# Reading a Charged and Aromatic Epitope, One Mutation at a Time

Some protein surfaces ask a binder for one thing. This one asks for several at once. A strand and a helix present a cluster of acidic side chains, which call for positive charge. Beside them lie tyrosines and a histidine, which offer flat surfaces and polar edges. A little further on are a lysine and an arginine, which call for negative charge. A binder has to put the right chemistry over each patch without spoiling its fit to the next.

The target is a DUF4265 domain-containing protein from *Niveispirillum* sp. SYP-B3756, and the binder is an antibody Fv, with a heavy chain (HC) and a light chain (LC). Every structure and every effect on binding described here is a model's reasonable guess, not a laboratory measurement, and whether any of these designs really binds is unknown.

Target sequence: MKLMIVELAEGAPQLGREGLWVRHLVDNVYVLDNIPFYAYGIACNDEVYAEPVGSDLVFKGIRGRKGHSVYRVAFDMENLDSPNDINEFLENIKNFGCSFEGCDGRLFAIDVPLGVDVHSLYKYFQNGEDKGLWEFEEGHYGTRS

Starting design: VH: QVQLQESGPGLVAPSQSLSITCTVSGFSLSRKIINWVRQPPGKGLEWLGMIGPGGSTSYNSALKSRLSISKDNSKSQVFLKMNSLHTDDTARYYCARNVLLLFNYWGQGTTVTVSS VL: DIVLTQSPASLSASVGETVTITCRASGNLGDILAWYQQKQGKSPQLLVYYAKYLEDGVPSRFSGSGSGTQYSLKINSLQPDDFGSYYCQHQHEGVTTFGGGTKLEIK

Here is the predicted structure of the unmutated complex.
């Protein structure tokens, strides 16, 4: 398992760089093995090109897709009744067939495998945002093809 | 509540440039995709382009040489610029929020007339 | 690039009738097709997504169907509020395409 550096676009929510865990596949091709919090256009299980630049392994582009999508949810802590609201959210994410990673207790990155019911997922994310519980963003929308 | 509102010049002369501002509220512009769509009088919808949360852009290939989309996240504003205007560019211009390949919130639109 | 062809371009119908609008694609859409309704002088509104699902608040007399390259929007028992224009839409790799539209007018 190696750490790959993704340089973040100017205007992204966080400026700078993001480190993502990858597994070597062949030559300069790697497989993404964790959920991006900030990078756009890259998802779990994507096959990516990466190259050494100094002491870093640096992302160079997408080689292939496996149909995963990536979302992020940032809770508005002022609008929560209790930490149980976040626990309920995480249980619902698991029930959809998704996995997640947490950062600082308020920001969650969500992996959406191929085959998850995107209709139900859209309604869930949008409803919570409309109620002021969170704001969500789409890091990457994966397609079957 | 999610809102998008377009603001533009109304009347512009041919060969000049068009600048339209989309002001958003009820969500963070740094987290959503914004699209521009126009509609000439009595005609259909024509997609112009988009700007992503991280600032990446995509444009209608037929108009790409004349279009520029940018944004200022701190002001919650998205900007459309179109150069070298023709009378055929007369239209109502919309901005729309894009999630899961859907345009689920639209602005009211602003009409731009290009008159010689 | 995908081209979406709607038919008919215009349609006159009476309240209470059932109408069907079609959208034909130049390539397989994988059910990534949305329908928008635009009433006169108003912004478009999302009506149907992923070929067949209704957005919240859309009456059940609307239905979407189809797959591959052929899709339809059906409106049962037309109401006065249903008259206006209808557009299909597809998005792929950051590029959006709209159909040419169907104007539904009261007879």
């Amino acid at each position: 398992m190696k750490l790959m550096i993704v340089e973040l676009a100017e205007g992204a929510p966080q400026l700078g760089r993001e480190g993502l865990w990858v597994r070597h596949l062949v030559d300069n091709v790697y497989v993404l093995d964790n959920i991006p919090f900030y990078a756009y256009g890259i998802a779990c299980n994507d096959e990516v090109y990466a190259e050494p630049v100094g002491s870093d392994l640096v992302f160079k582009g997408i080689r292939g897709r496996k149909g995963h999508s990536v979302y992020r949810v940032a809770f508005d802590m002022e609008n929560l009744d209790s930490p149980n609201d976040i626990n309920e959210f995480l249980e619902n994410i698991k029930n959809f067939g998704c996995s997640f990673e947490g950062c600082d207790g308020r920001l969650f990155a969500i992996d959406v495998p191929l085959g998850v019911d995107v209709h139900s997922l859209y309604k869930y994310f949008q409803n919570g945002e409309d109620k002021g519980l969170w704001e969500f963003e789409e890091g990457h929308y994966g397609t079957r093809s | 509540q999610v809102q998008l509102q377009e603001s533009g010049p109304g009347l512009v002369a041919p060969s000049q440039s068009l600048s339209i501002t989309c002001t958003v509220s009820g969500f963070s512009l740094s987290r959503k995709i914004i699209n521009w769509v126009r509609q000439p009088p009595g005609k259909g919808l024509e997609w112009l382009g988009m700007i992503g949360p991280g600032g990446s852009t995509s444009y209608n290939s037929a108009l790409k040489s004349r279009l520029s989309i940018s944004k200022d996240n701190s002001k919650s504003q998205v900007f459309l610029k179109m150069n070298s205007l023709h009378t055929d560019d007369t239209a109502r211009y919309y901005c729309a929020r894009n999630v899961l390949l859907l345009f689920n919130y639209w602005g009211q639109g602003t009409t731009v007339t290009v008159s010689s | 690039d995908i081209v979406l062809t709607q038919s008919p371009a215009s349609l006159s119908a009476s309240v209470g009738e059932t109408v069907t609008i079609t959208c034909r694609a130049s390539g397989n859409l994988g059910d990534i097709l949305a329908w928008y309704q635009q009433k006169q002088g108003k912004s478009p509104q999302l009506l149907v997504y992923y070929a067949k699902y209704l957005e919240d608040g859309v009456p059940s007399r609307f239905s979407g169907s189809g797959s591959g390259t052929q899709y339809s929007l059906k409106i049962n028992s037309l109401q006065p509020d249903d008259f206006g224009s209808y557009y299909c839409q597809h998005q792929h790799e950051g590029v959006t395409t709209f159909g040419g539209g169907t104007k539904l007018e009261i007879k």

Antibody residues are numbered sequentially along each chain, not by an antibody numbering scheme.

In the starting model, HC Arg31 forms a salt bridge with target Glu137, and HC Lys32 forms one with target Glu129. The third heavy-chain loop covers the middle: HC Val99 touches target Tyr122 and Phe136, HC Leu100 lies against target Tyr71 and Tyr122, and HC Leu101 meets target Tyr141. On the light-chain side, LC Tyr49 and LC Tyr50 rest on target His119, while LC Asp56 pairs with target Lys123.

## The central heavy-chain loop and its neighbors

The first step makes one mutation to the starting design, HC Val99Leu. Predicted affinity falls sharply, so the starting design stays in place. Val99 sits in the middle of the third loop, against target Tyr122 and Phe136. With leucine there, the model no longer settles on a placement it trusts. Leucine is just as greasy but larger, so a tight fit may be the difficulty.

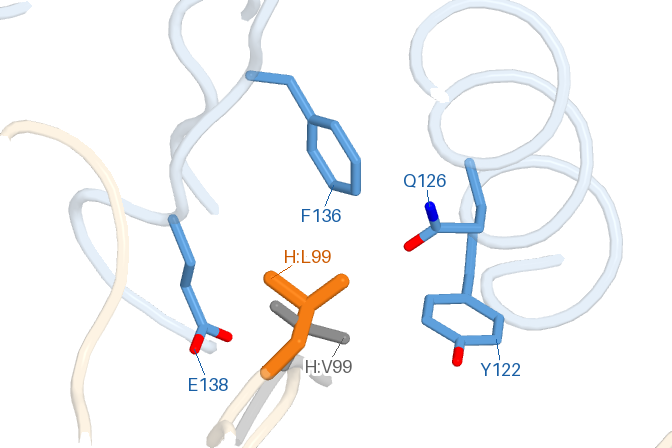
Close-up of HC Val99Leu near target Tyr122, Gln126, Phe136 and Glu138, with the old side chain gray, the new one orange and the target's residues blue. The close-ups each come from a single predicted structure, whose polar contacts are dashed; a bond that most other predictions lack is treated as absent in the text.

The second step combines HC Val99Leu with LC Leu29Ile and LC Glu55Gln. This too is a much poorer predicted binder than the starting design, and it is set aside. LC Leu29 has no steady contact to lose, but LC Glu55 hydrogen-bonds to target Tyr122 and lies against it. Again the model offers no reliable placement. The result matches that of Val99Leu alone, so it says little about the two light-chain mutations.

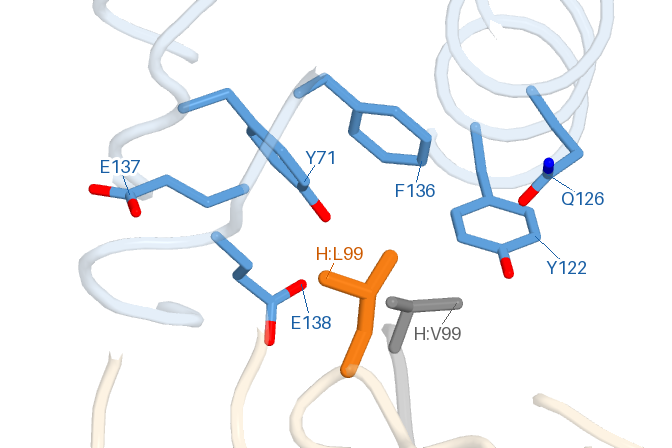
Close-up of HC Val99Leu, with target Tyr71, Tyr122, Gln126, Phe136, Glu137 and Glu138 drawn.

Next come HC Lys32Tyr, HC Leu101Ile and LC Asp56Ser, together. The trio is predicted to weaken binding by a large margin, and the starting design remains the best so far. HC Lys32 holds target Glu129 in a salt bridge and hydrogen-bonds to the backbone of target Phe136; LC Asp56 pairs with target Lys123. Tyrosine and serine carry no charge, so losing both salt bridges is a likely cause, though the three mutations can't be separated.

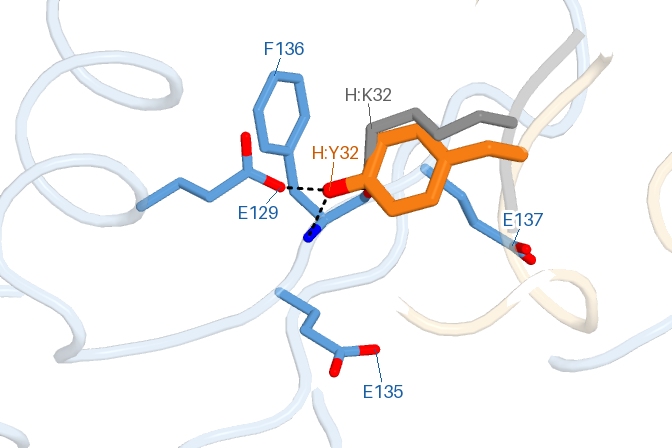
Close-up of HC Lys32Tyr, with target Glu129, Glu135, Phe136 and Glu137 drawn.

LC Leu29Ile is then tried alone. Predicted affinity stays about level, and the mutation is not carried forward. This residue, in the first light-chain loop, has no steady contact with the target as leucine or as isoleucine. Swapping one greasy side chain for another of the same size gives the model little to respond to.

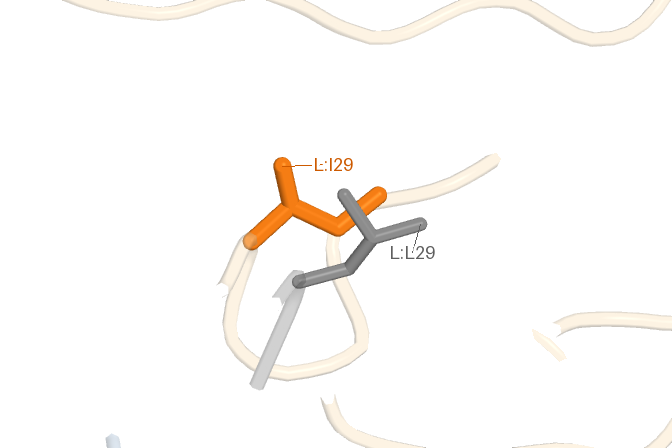
Close-up of LC Leu29Ile, where no target residue is close enough to be drawn.

## Two chains around Tyr141

This step joins three mutations: HC Val99Leu, HC Leu100His and LC Ile32Glu. Predicted affinity rises, and all three are carried forward. The whole binder shifts in the model. HC Leu99 now rests on target Tyr122, and HC His100 moves from target Tyr71 and Tyr122 to target Tyr141. LC Ile32 only grazed Tyr141, whereas LC Glu32 hydrogen-bonds to it and to the backbone of target Arg144. An acidic side chain plausibly suits the neighborhood of a tyrosine and an arginine better than a greasy one. Since Val99Leu alone did so poorly, its effect seems to depend on its surroundings, but the gain belongs to the set.

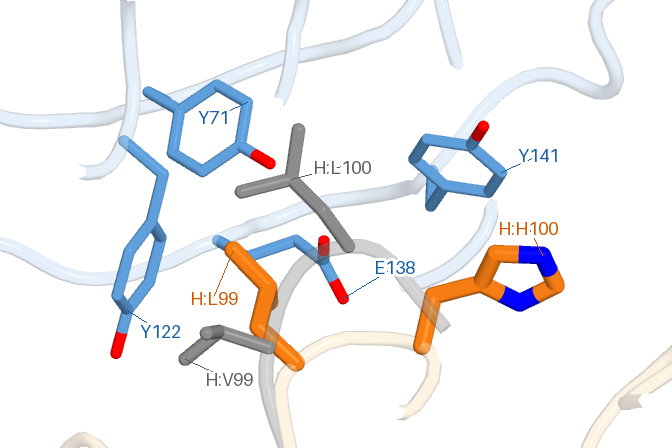
Close-up of HC Val99Leu and HC Leu100His, the old binder laid onto the new pose, with target Tyr71, Tyr122, Glu138 and Tyr141 drawn.

From that design, HC Arg97Met, HC Leu99Met and HC Phe103Asn are made together. The result is a far poorer predicted binder, and none is kept. HC Arg97 had hydrogen bonds to target Tyr122 and Gln126; methionine there has no steady contact. HC Met99 still reaches Tyr122, and HC Asn103 gains a hydrogen bond to Gln126, but the pose shifts and LC Glu32 loses its hydrogen bonds. Methionine can't replace arginine's charge or polarity, which may be part of the cost.

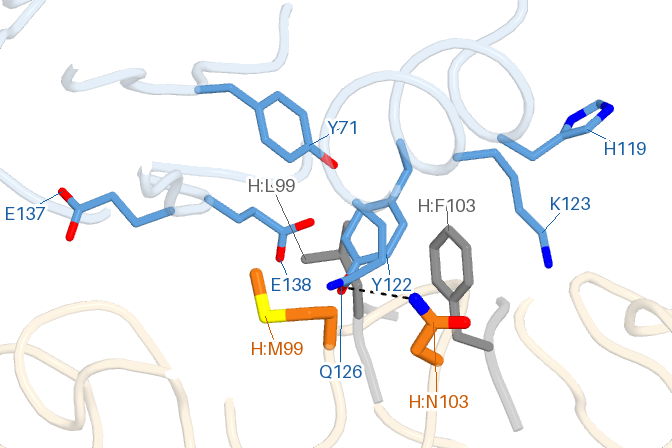
Close-up of HC Leu99Met and HC Phe103Asn, with target Tyr71, His119, Tyr122, Lys123, Gln126, Glu137 and Glu138 drawn.

The following trio is HC Ser28Asp, HC Gly54Ser and LC Glu32Lys. Binding is predicted to weaken greatly, so the best design so far is unchanged. HC Ser28 lies at the edge of target Glu135, HC Gly54 skims a loop around target Ala9 and Tyr40, and LC Glu32 engages Tyr141 and Arg144. The model loses confidence in how this variant sits. Two of the new charges face like charges, aspartate near Glu135 and lysine near Arg144, and repulsion is a reasonable suspect.

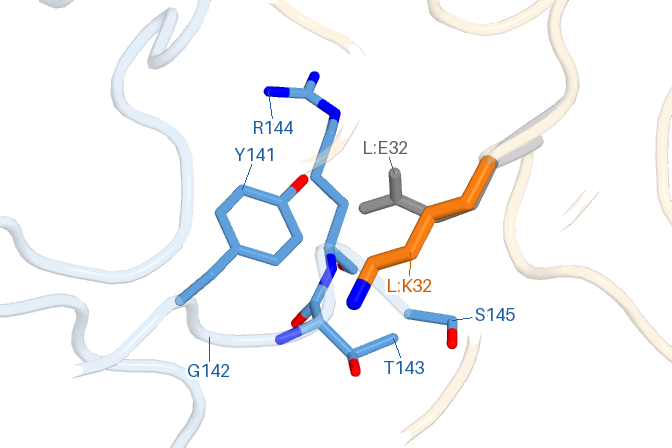
Close-up of LC Glu32Lys, the variant laid onto the earlier design's pose, with target Tyr141, Gly142, Thr143, Arg144 and Ser145 drawn.

## The light-chain framework and the heavy-chain edge

LC Tyr49Met changes a framework residue beside the second light-chain loop. It makes no clear difference to predicted affinity, and tyrosine stays. Both side chains rest on target His119, so methionine seems able to supply similar contact. Elsewhere, LC Glu32 swaps its contacts with Tyr141 and Arg144 for ones with target Thr143, with no net change in the prediction.

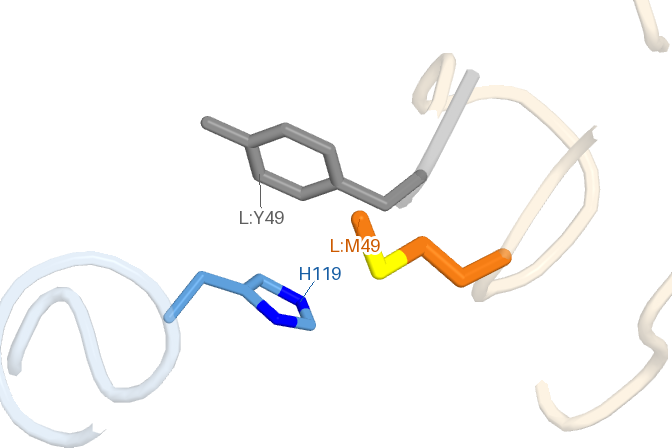
Close-up of LC Tyr49Met against target His119.

HC Tyr105Thr is the next single mutation, near the end of the third heavy-chain loop. Predicted affinity drops steeply, and tyrosine remains. That is surprising from the contacts alone, because in the best design so far Tyr105 only brushes target Gln126. Threonine is much smaller and has no aromatic ring, yet the listed contacts don't explain so large an effect.

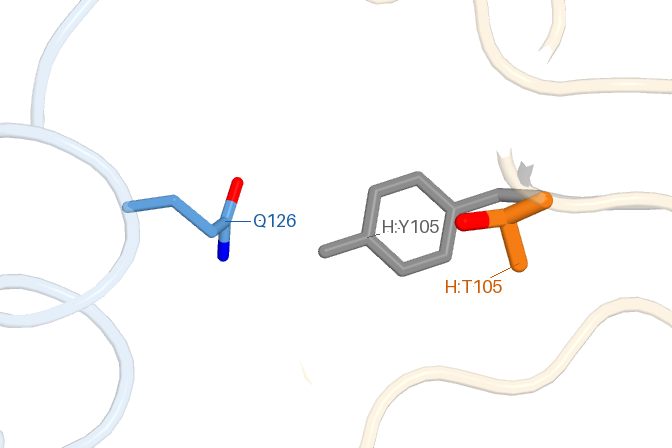
Close-up of HC Tyr105Thr, the variant laid onto the earlier design's pose, with target Gln126 drawn.

HC Arg31Phe follows, in the first heavy-chain loop. This variant is a much poorer predicted binder and is not adopted. Arg31 forms salt bridges with both target Glu135 and Glu137. Phenylalanine has bulk but no charge, so it leaves two acidic residues without their partner, and the model no longer finds a dependable placement.

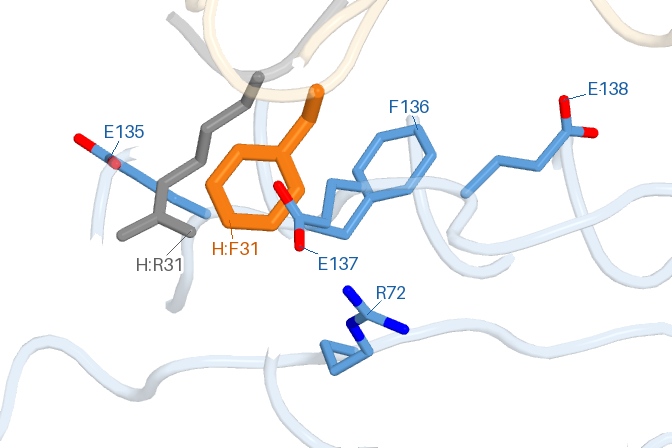
Close-up of HC Arg31Phe, the variant laid onto the earlier design's pose, with target Arg72, Glu135, Phe136, Glu137 and Glu138 drawn.

## The outer loops

LC Leu29Ile now returns, this time on the best design so far. Here it is a better predicted binder, and isoleucine is carried forward. The direct change is small: Ile29 comes just within reach of target Ser145, where leucine had no steady contact. HC His100 also gains contact with target Tyr122. The same mutation made no clear difference in the starting design, so its value appears to depend on context, and these modest contacts only partly account for it.

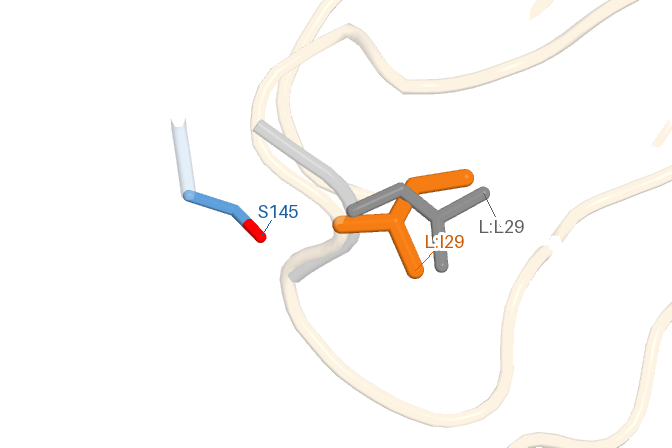
Close-up of LC Leu29Ile near target Ser145.

HC Gly54Asp alters the second heavy-chain loop. Predicted affinity rises again, and the aspartate is kept. Glycine, with no side chain, only skimmed target Ala9 and Tyr40. Aspartate lies against Ala9, Ala12 and Tyr40. The simplest inference is that a small side chain fills space glycine left open; no charged partner is seen for it.

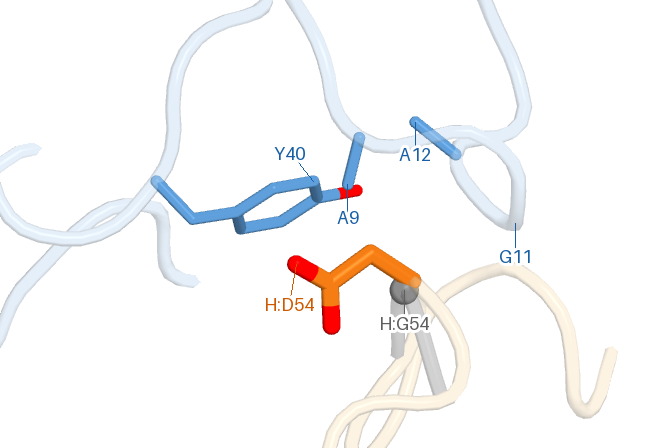
Close-up of HC Gly54Asp, with target Ala9, Gly11, Ala12 and Tyr40 drawn.

## The central loop and the light-chain side

Three mutations come together here: HC Leu99Arg, HC His100Arg and LC His92Leu. They are predicted to weaken binding severely, and the best design so far stands. HC Leu99 rests on target His119 and Tyr122, while HC His100 touches target Val118, His119, Tyr122 and Tyr141 and hydrogen-bonds to His119. LC His92 merely grazes Thr143. The model has no trusted placement for the variant. Two large, charged arginines probably suit this aromatic, partly greasy pocket badly, though their effects can't be told apart.

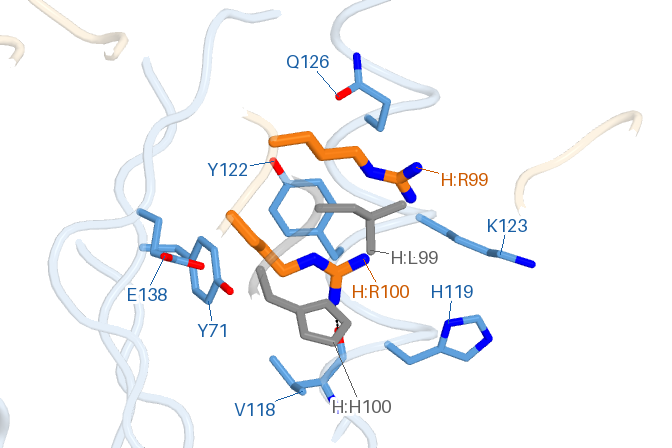
Close-up of HC Leu99Arg and HC His100Arg, with target Tyr71, Val118, His119, Tyr122, Lys123, Gln126 and Glu138 drawn.

HC Asn98Gly, LC Glu55Gln and LC Glu93Asp make up the next step. Predicted affinity falls by a wide margin, and all three are dropped. The backbone of HC Asn98 had hydrogen-bonded to target Tyr122, and LC Glu55 had a salt bridge with target Lys123 and a hydrogen bond to target His119. All of these vanish as the pose shifts. Glutamine is neutral, so it can't restore the salt bridge, but the share owed to each mutation is unknown. LC Glu93 had no steady contact before or after.

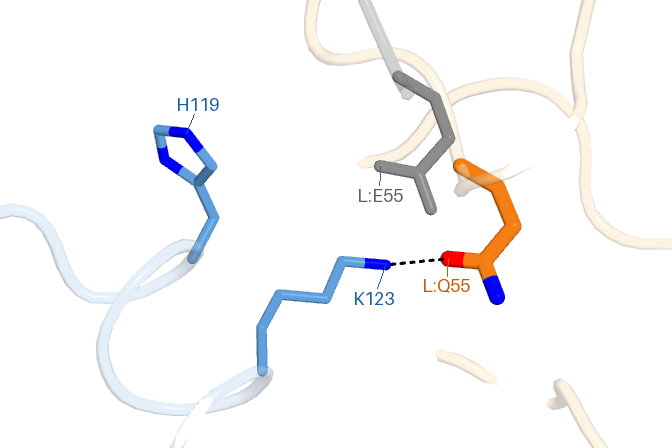
Close-up of LC Glu55Gln, with target His119 and Lys123 drawn.

HC Leu101Met is tested alone. The prediction is essentially unchanged, so leucine stays. Either side chain rests on target Tyr141, and both are greasy and similar in size, which fits the even result.

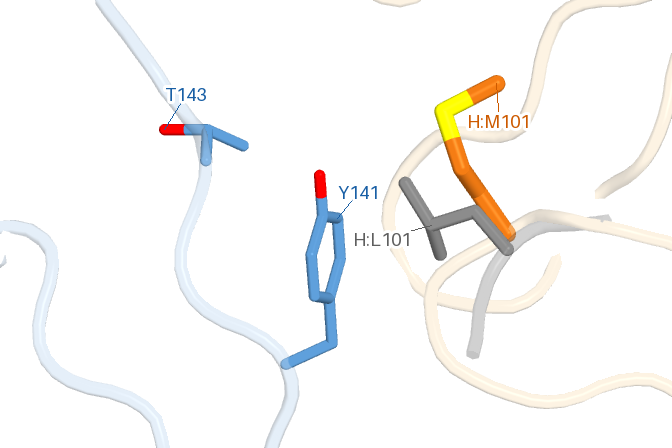
Close-up of HC Leu101Met, with target Tyr141 and Thr143 drawn.

## The second heavy-chain loop

HC Asp54Leu revisits the position that gained an aspartate. It is a far poorer predicted binder, and Asp54 is retained. Leucine still touches target Ala12 and Tyr40 but loses Ala9. The pose shifts, and HC Arg31 gives up its salt bridge with target Glu137. Filling the space is evidently not enough; a polar side chain may suit this spot better than a greasy one.

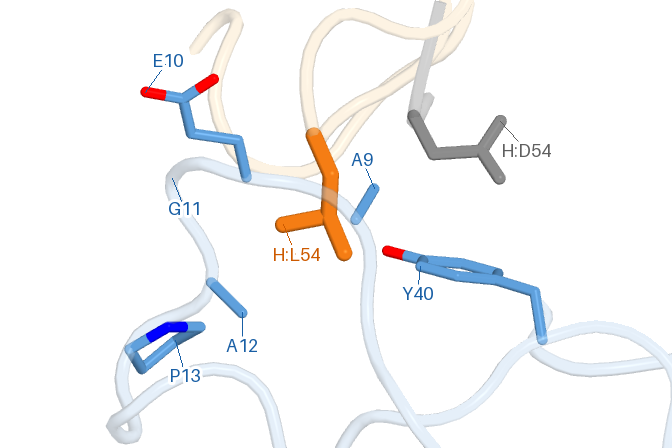
Close-up of HC Asp54Leu, with target Ala9, Glu10, Gly11, Ala12, Pro13 and Tyr40 drawn.

## The design that emerges

The best design overall is the one carrying HC Gly54Asp, HC Val99Leu, HC Leu100His, LC Leu29Ile and LC Ile32Glu. It is a far better predicted binder than the starting design, and the model is confident in its interface.

Final design: VH: QVQLQESGPGLVAPSQSLSITCTVSGFSLSRKIINWVRQPPGKGLEWLGMIGPDGSTSYNSALKSRLSISKDNSKSQVFLKMNSLHTDDTARYYCARNLHLLFNYWGQGTTVTVSS VL: DIVLTQSPASLSASVGETVTITCRASGNIGDELAWYQQKQGKSPQLLVYYAKYLEDGVPSRFSGSGSGTQYSLKINSLQPDDFGSYYCQHQHEGVTTFGGGTKLEIK

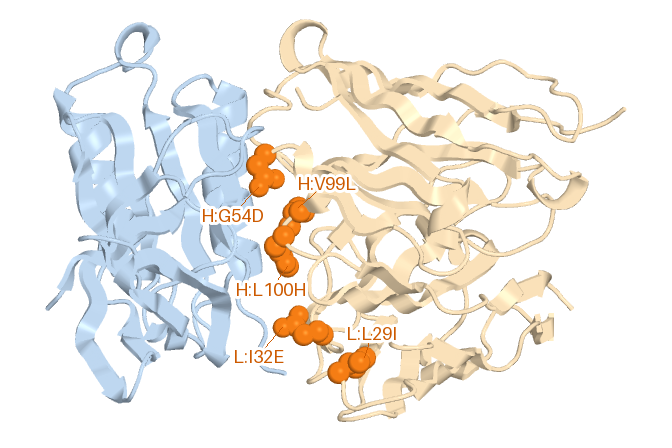
The whole final complex, with the target pale blue, the binder pale orange and the side chains that differ from the starting design shown as orange spheres.

## What this target wants from a binder

Facing target Glu129, Glu135 and Glu137, the predictions favor positive charge. HC Arg31 has the clearest support, since replacing it alone costs a great deal. HC Lys32 looks similar, but it was changed only in company.

Around target His119, Tyr122 and Tyr141, they favor a snug mix of greasy and polar side chains. Leucine at HC 99 and histidine at HC 100 work as part of a set with LC Glu32; leucine at 99 does poorly in the original surroundings. Arginines at both positions are best avoided, though they were tried only together. HC 101 accepts leucine or methionine, and LC 49 accepts tyrosine or methionine. HC Tyr105 should stay, even though its contacts don't say why.

Near target Lys123 and Arg144, acidic side chains look right: LC Glu55, LC Asp56 and LC Glu32. The evidence is softer, because each was replaced only alongside other mutations.

At HC 54, beside target Ala9, Ala12 and Tyr40, aspartate is favored over glycine, and leucine is one to avoid. Isoleucine at LC 29 helps only in the later design, a reminder that a mutation's predicted value depends on the interface around it.